# Reading a minibinder's interface with YigI

The target is the medium/long-chain acyl-CoA thioesterase YigI from Alphaproteobacteria: MPAAALRPAPITRNPAYATDIAASFARQGALVTIGAELGEVTPGRCVVRLIVTDRVRQHHGFVHGGIVGMIGDVAGCYAAMTLFDPGVEILTLEYKINFLRPANGDLLIATGQVVRSGRSVTVTTTEIEAVATDGTRSVCAILQQSSMPG

The starting design is a 92-residue minibinder: DDDDEDVFIDIDEDDDDGPVSYTHFTVNISDTLLFADVLYDKDDGEYVFNVHAVDDDDEITEYFGTASDKEELKEVIEEAFSDYGNVEVFFR

This is the structural model for those sequences.
Amino acid sequence: MPAAALRPAPITRNPAYATDIAASFARQGALVTIGAELGEVTPGRCVVRLIVTDRVRQHHGFVHGGIVGMIGDVAGCYAAMTLFDPGVEILTLEYKINFLRPANGDLLIATGQVVRSGRSVTVTTTEIEAVATDGTRSVCAILQQSSMPG
Amino acid sequence: DDDDEDVFIDIDEDDDDGPVSYTHFTVNISDTLLFADVLYDKDDGEYVFNVHAVDDDDEITEYFGTASDKEELKEVIEEAFSDYGNVEVFFR
């Protein structure tokens, strides 16, 4: 019987996963440049938050799709990395981003989750939400990704 | 059934050198848009799929799983989509 509707509860073998990921996040100059912040990190899951400023907007005032993709990629990669052995770096193989609507809001929240962790390839999905000034959330993009230890 | 919408999904496997093969597709069934990613993991010898179904109210349902071969993959995808229409999967 396929388990198409359920996400398995992953188990980490690195008790320092949250500390390791926070340190890695802090060293990424691109994330510092755009003002991205690390949110909750649990086994198989990672949240990245972006407070939207003019620096990340495109010419019509929405968040640039490349920025949406960057925070989605990071959230998915770190979600996968929670399940790696200590000291193992991550390498993205490929991702596809599906834009559902313009990224219009004061805050973006990217939530990466592991679909399946194999011997070398980990598959993740990431939903990116735009949060409006009044707190209304809507998913503006879905990113589907595979990665491996580097 | 003649009343159901028929949907045909064509999975094309790539014989490249990389550690995985991908197929990505987007399907609109009735008022639901489905984003799907199907990959074959060459190291573990299995298919991995994930699908997001986005309905008219922007409600998102995720379907995901694994399959050991093409026959199982076809069955699990067709079962996952069965609430949206008559779905048939083909491999190339």

The site lies mostly on the target's beta strands, where nonpolar Val115, Val121, Val123 and Ile142 mix with polar Thr125, Gln144 and Ser146. It also includes the target's positively charged Arg116 and Arg119 and its N-terminal segment.

Every structure here is computed, and every outcome is inferred from those models without measurement. Each candidate makes substitutions in the current lead, the best binder design so far, and is compared with it.

## The N-terminal segment and Arg116

What follows from changing tyrosine 63 to tryptophan in strand 5 and glycine 85 to alanine in a loop?

Prediction: The candidate ranks higher and becomes the current lead. Tyr63 has no lasting target contact, whereas the larger Trp63 rests against the target's Pro2 and Ala4. Position 85 makes no stable contact either way, so the tryptophan is the likelier contributor, though neither substitution is tested alone.

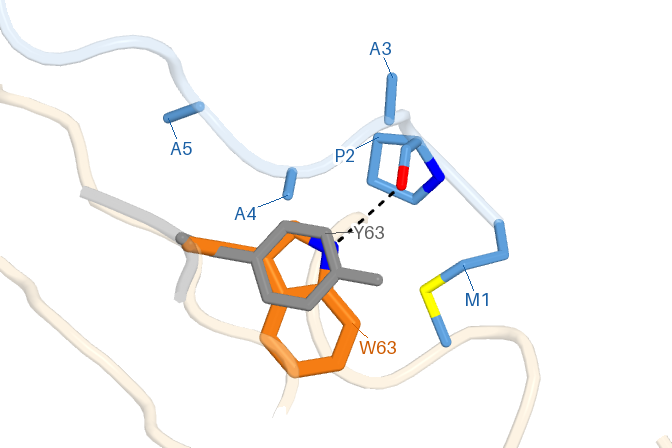
Tyrosine 63 to tryptophan, with the old side chain gray, the new one orange and target residues, including Pro2 and Ala4, blue. Here and below, any dashes link polar atoms that lie close in one sampled model; a bond that most other predictions lack is treated as absent in the text.

How does aspartate 41 to threonine, in strand 3, fare?

Prediction: It ranks far lower. Asp41 touches the target's Val121 and forms a salt bridge with its Arg116. Neutral threonine cannot supply that charge pairing, which may be why the candidate has no reliable modelled placement.

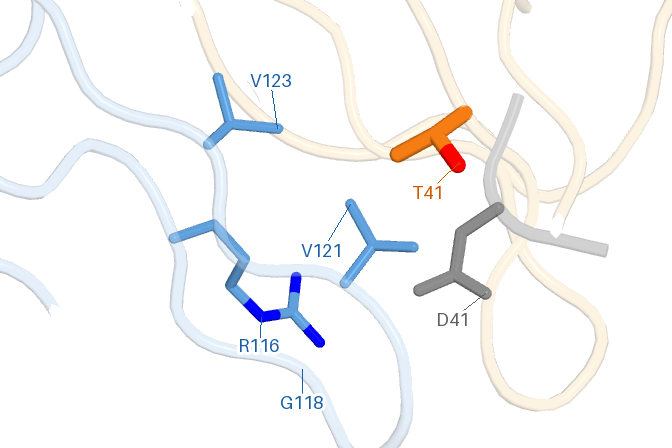
Aspartate 41 to threonine, with target Arg116, Val121 and Val123.

## The sheet around Gln144

What about phenylalanine 35 to valine in strand 3, with aspartate 58 to glutamate in strand 5?

Prediction: This pair is predicted to be damaging. Phe35 spans the target's Asn98, Leu100 and Ile142, while valine reaches only Asn98. Glu58 preserves the salt bridge to target Arg101 and adds a hydrogen bond to target Ser138, so lost nonpolar coverage seems the more plausible cause.

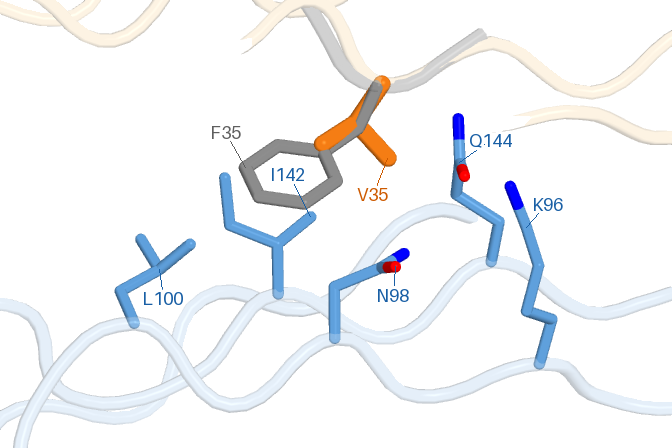
Phenylalanine 35 to valine, with target Asn98, Leu100 and Ile142.

Where do aspartate 37 to serine in strand 3 and asparagine 50 to valine in strand 4 leave the design?

Prediction: It ranks higher, and both substitutions carry forward. The old residues each hydrogen-bond to target Gln144. Ser37 only grazes it, but binder His52 now bonds to it, and Val50 settles against the target's Val115, Thr125 and Gln144. Valine suits strands and may match this partly nonpolar patch, although its effect cannot be separated from serine's.

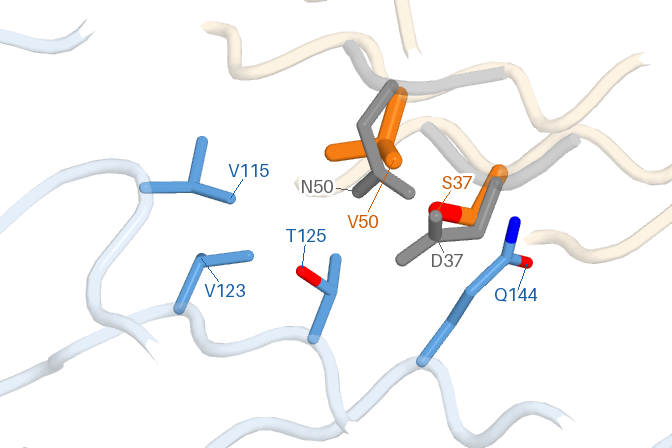
Asparagine 50 to valine and aspartate 37 to serine, with target Val115, Thr125 and Gln144.

## The arginines and neighbouring valines

What comes of aspartate 43 to leucine in a loop, together with valine 48 to proline in strand 4?

Prediction: The candidate ranks far lower and cannot be placed on the target with confidence. In the current lead, Asp43 makes a backbone hydrogen bond with target Arg119, and Val48 lies against target Arg116 and Val123. Proline may disrupt the strand, while leucine removes a negative charge near the arginines.

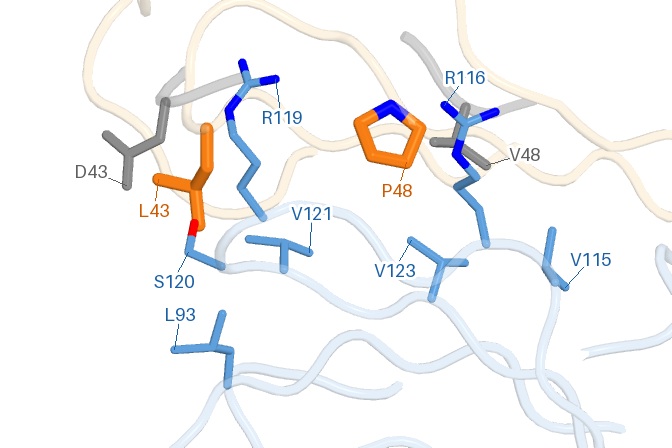
Valine 48 to proline and aspartate 43 to leucine, with target Arg116, Arg119 and Val123.

And aspartate 44 to threonine in that loop, with valine 48 to tryptophan?

Prediction: These are predicted to be severely damaging. Asp44 forms salt bridges with target Arg116 and Arg119, whereas Thr44 holds no persistent contact. Trp48 still meets target Arg116 but loses target Val123. Lost charge, excess bulk or both could be responsible.

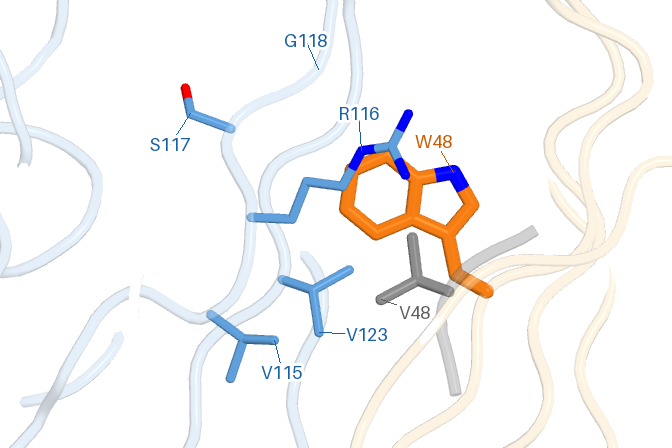
Valine 48 to tryptophan, with target Val115, Arg116 and Val123.

How do leucine 39 to isoleucine in strand 3 and phenylalanine 64 to asparagine in strand 5 compare?

Prediction: They are predicted to be tolerated, ranking about level, so the current lead stays. Ile39 keeps target Val123 and trades target Val121 for Ser146. Asn64 retains target Val115 but gives up the target's Ala5 through Pro8, suggesting that those contacts add little or that their loss is offset.

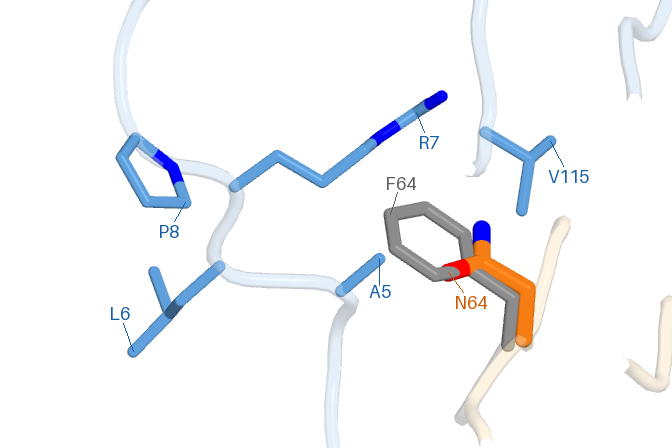
Phenylalanine 64 to asparagine, with target Ala5 through Pro8 and Val115.

What happens with aspartate 41 to glutamate and, in strand 5, isoleucine 60 to methionine?

Prediction: The candidate ranks far lower. Glu41 keeps aspartate's contacts, salt bridge included, and Met60 exchanges target Val139 for Glu127 while retaining Ile142. Binder Val20 and Tyr22 lose target Leu93 and Gln145, respectively. Longer side chains may disturb the fit, but the contacts do not clearly explain so large a drop.

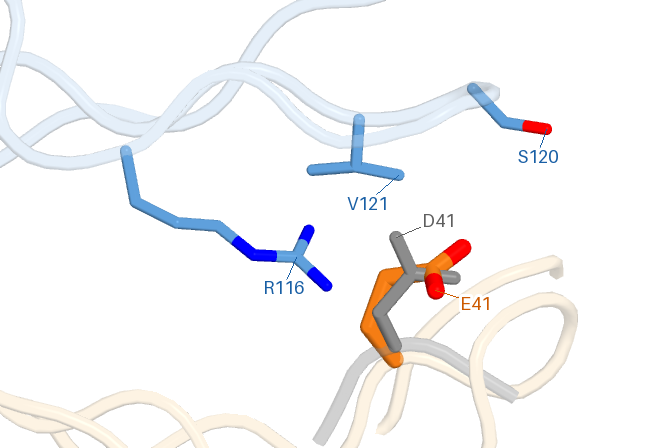
Aspartate 41 to glutamate, with target Arg116, Ser120 and Val121.

## Across the sheet and its margins

What is the effect of alanine 36 to asparagine in strand 3, with valine 50 to alanine?

Prediction: The pair is predicted to be strongly damaging. Position 36 only brushes target Gln144 in either form. Ala50 loses target Val115 and scarcely reaches Thr125 and Gln144, so it may be too small for this patch, though Asn36 could also contribute.

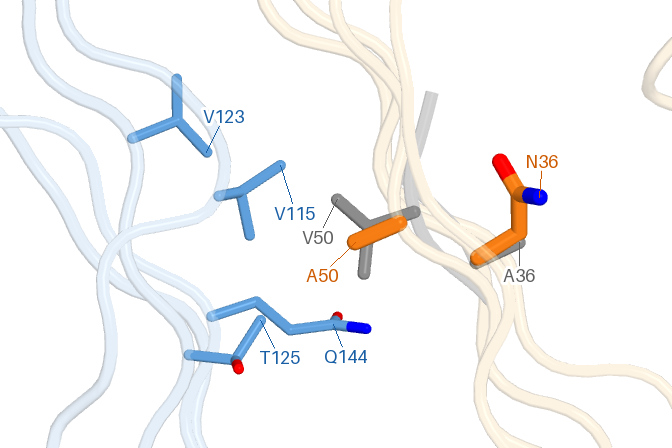
Valine 50 to alanine and alanine 36 to asparagine, with target Val115, Thr125 and Gln144.

How does the design respond to glutamate 46 to lysine in strand 4 and alanine 80 to glycine in the helix?

Prediction: It ranks lower. Glu46's salt bridge with target Arg116 gives way to a like charge that hardly contacts it. Position 80 only skims target Pro2 before and after, but glycine could loosen the helix.

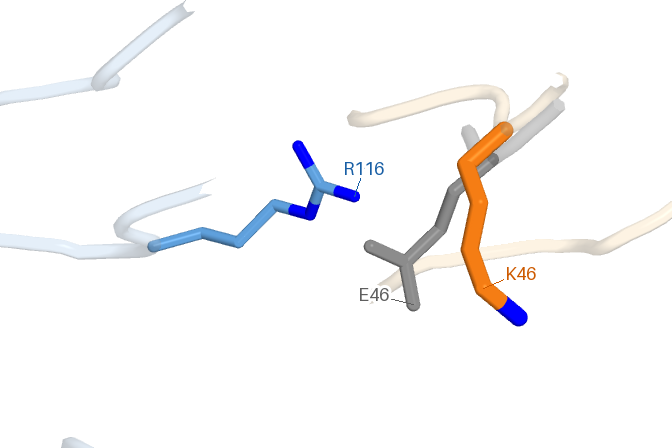
Glutamate 46 to lysine, with target Arg116.

What of tyrosine 22 to valine in strand 2, with histidine 52 to threonine in strand 4?

Prediction: This candidate ranks far lower, with no dependable model of the complex. In the current lead, Tyr22 contacts target Glu94 and Ser146 and hydrogen-bonds to the target's Gln145 backbone. His52 covers target Thr125 and Ile142 and bonds to Gln144. The shorter replacements probably cannot span these surfaces.

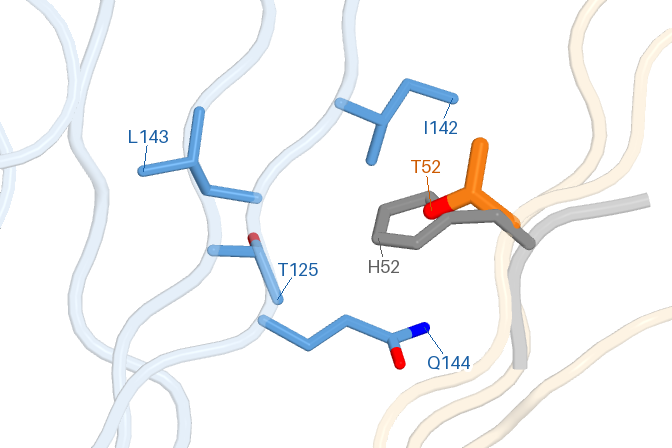
Histidine 52 to threonine, laid onto the earlier design's pose, with target Thr125, Ile142 and Gln144.

Where does a candidate with aspartate 41 to glycine and tryptophan 63 to methionine land?

Prediction: It ranks far lower. Neither new residue keeps a steady hold, so both the salt bridge to target Arg116 and the ring's contacts with target Pro2 and Ala4 disappear. The binder also shifts, suggesting that one or both original residues help position it.

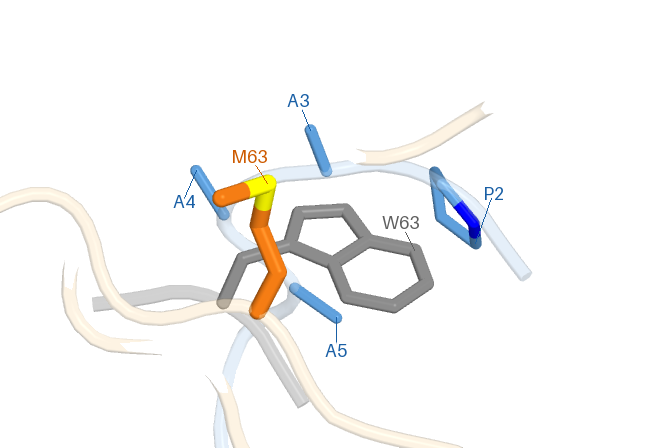
Tryptophan 63 to methionine, with target Pro2, Ala3 and Ala4.

## The surface around Val123

What does leucine 39 to phenylalanine do on its own?

Prediction: It is predicted to be advantageous and joins the current lead. Leu39 contacts target Val121 and Val123, while Phe39 lies across target Val123, Gln145 and Ser146. Binder Tyr22 cedes those last two partners, and binder His24 and Ser37 gain hydrogen bonds to target Glu94 and Gln144, respectively. A flat ring may cover this surface better than leucine or isoleucine.

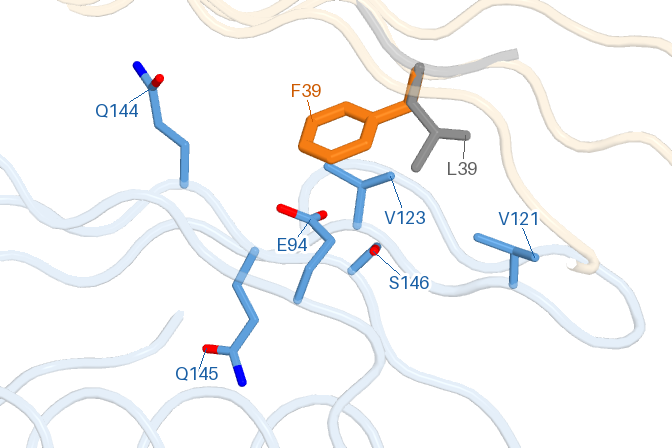
Leucine 39 to phenylalanine, with target Val123, Gln145 and Ser146.

And glutamate 46 to isoleucine alone?

Prediction: The candidate ranks lower. Ile46 still touches target Arg116 but cannot form the salt bridge. Taken with the lysine candidate, this suggests that negative charge matters here beyond simple contact.

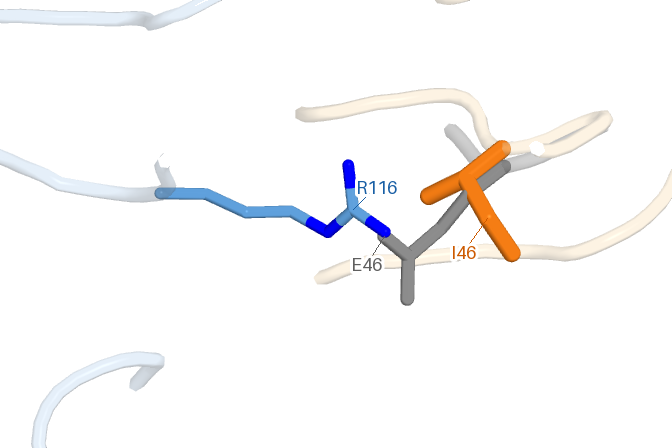
Glutamate 46 to isoleucine, with target Arg116.

What results from serine 37 to phenylalanine with valine 48 to methionine?

Prediction: Together they are predicted to be highly damaging. Phe37 reaches target Glu94 and Gln145 but forfeits serine's hydrogen bond to Gln144, and Met48 adds target Val115. Meanwhile, binder Val20, Phe39 and Asp41 lose some packing, so the added bulk may be displacing established contacts.

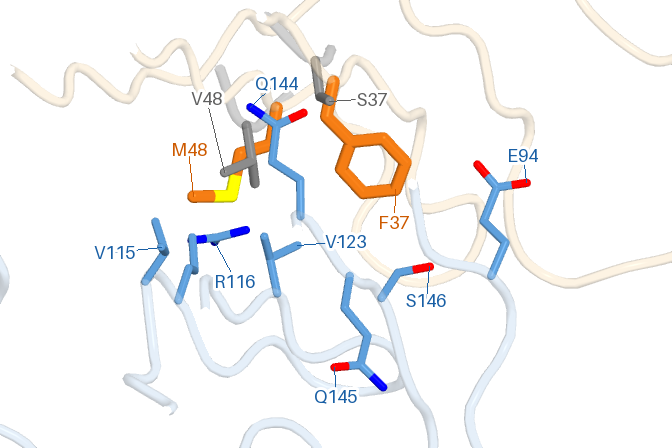
Serine 37 to phenylalanine and valine 48 to methionine, with target Glu94, Val115, Arg116 and Gln144.

## The whole interface

The best design ranks far higher than the start and carries Ser37, Phe39, Val50, Trp63 and Ala85: DDDDEDVFIDIDEDDDDGPVSYTHFTVNISDTLLFASVFYDKDDGEYVFVVHAVDDDDEITEWFGTASDKEELKEVIEEAFSDYANVEVFFR

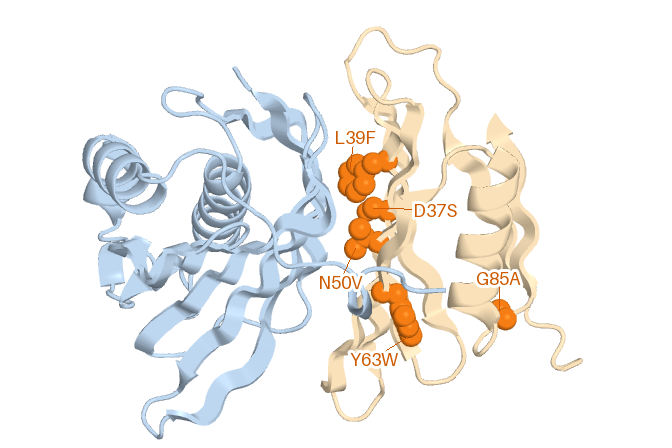
The final complex, with the target pale blue, the binder pale orange and side chains that differ from the start as orange spheres.

The predictions favor a binder that presents acidic Asp41, Asp44 and Glu46 to the target's Arg116 and Arg119 region. Across the target's sheet, they favor binder rings at Tyr22, Phe35, Phe39 and His52, compact valines at 48 and 50, and a small polar serine at 37. Binder Ile60 covers nonpolar surface, and Trp63 reaches the target's N-terminus. Only positions 39, 41 and 46 are tested by single substitutions, so the other preferences are less certain.

The predictions argue against removing or reversing those negative charges, shrinking the sheet-facing rings or Val50, placing proline at 48, or adding bulk at 37 and 48. They favor side chains whose size and charge suit the local surface, even where a larger one would touch more of the target.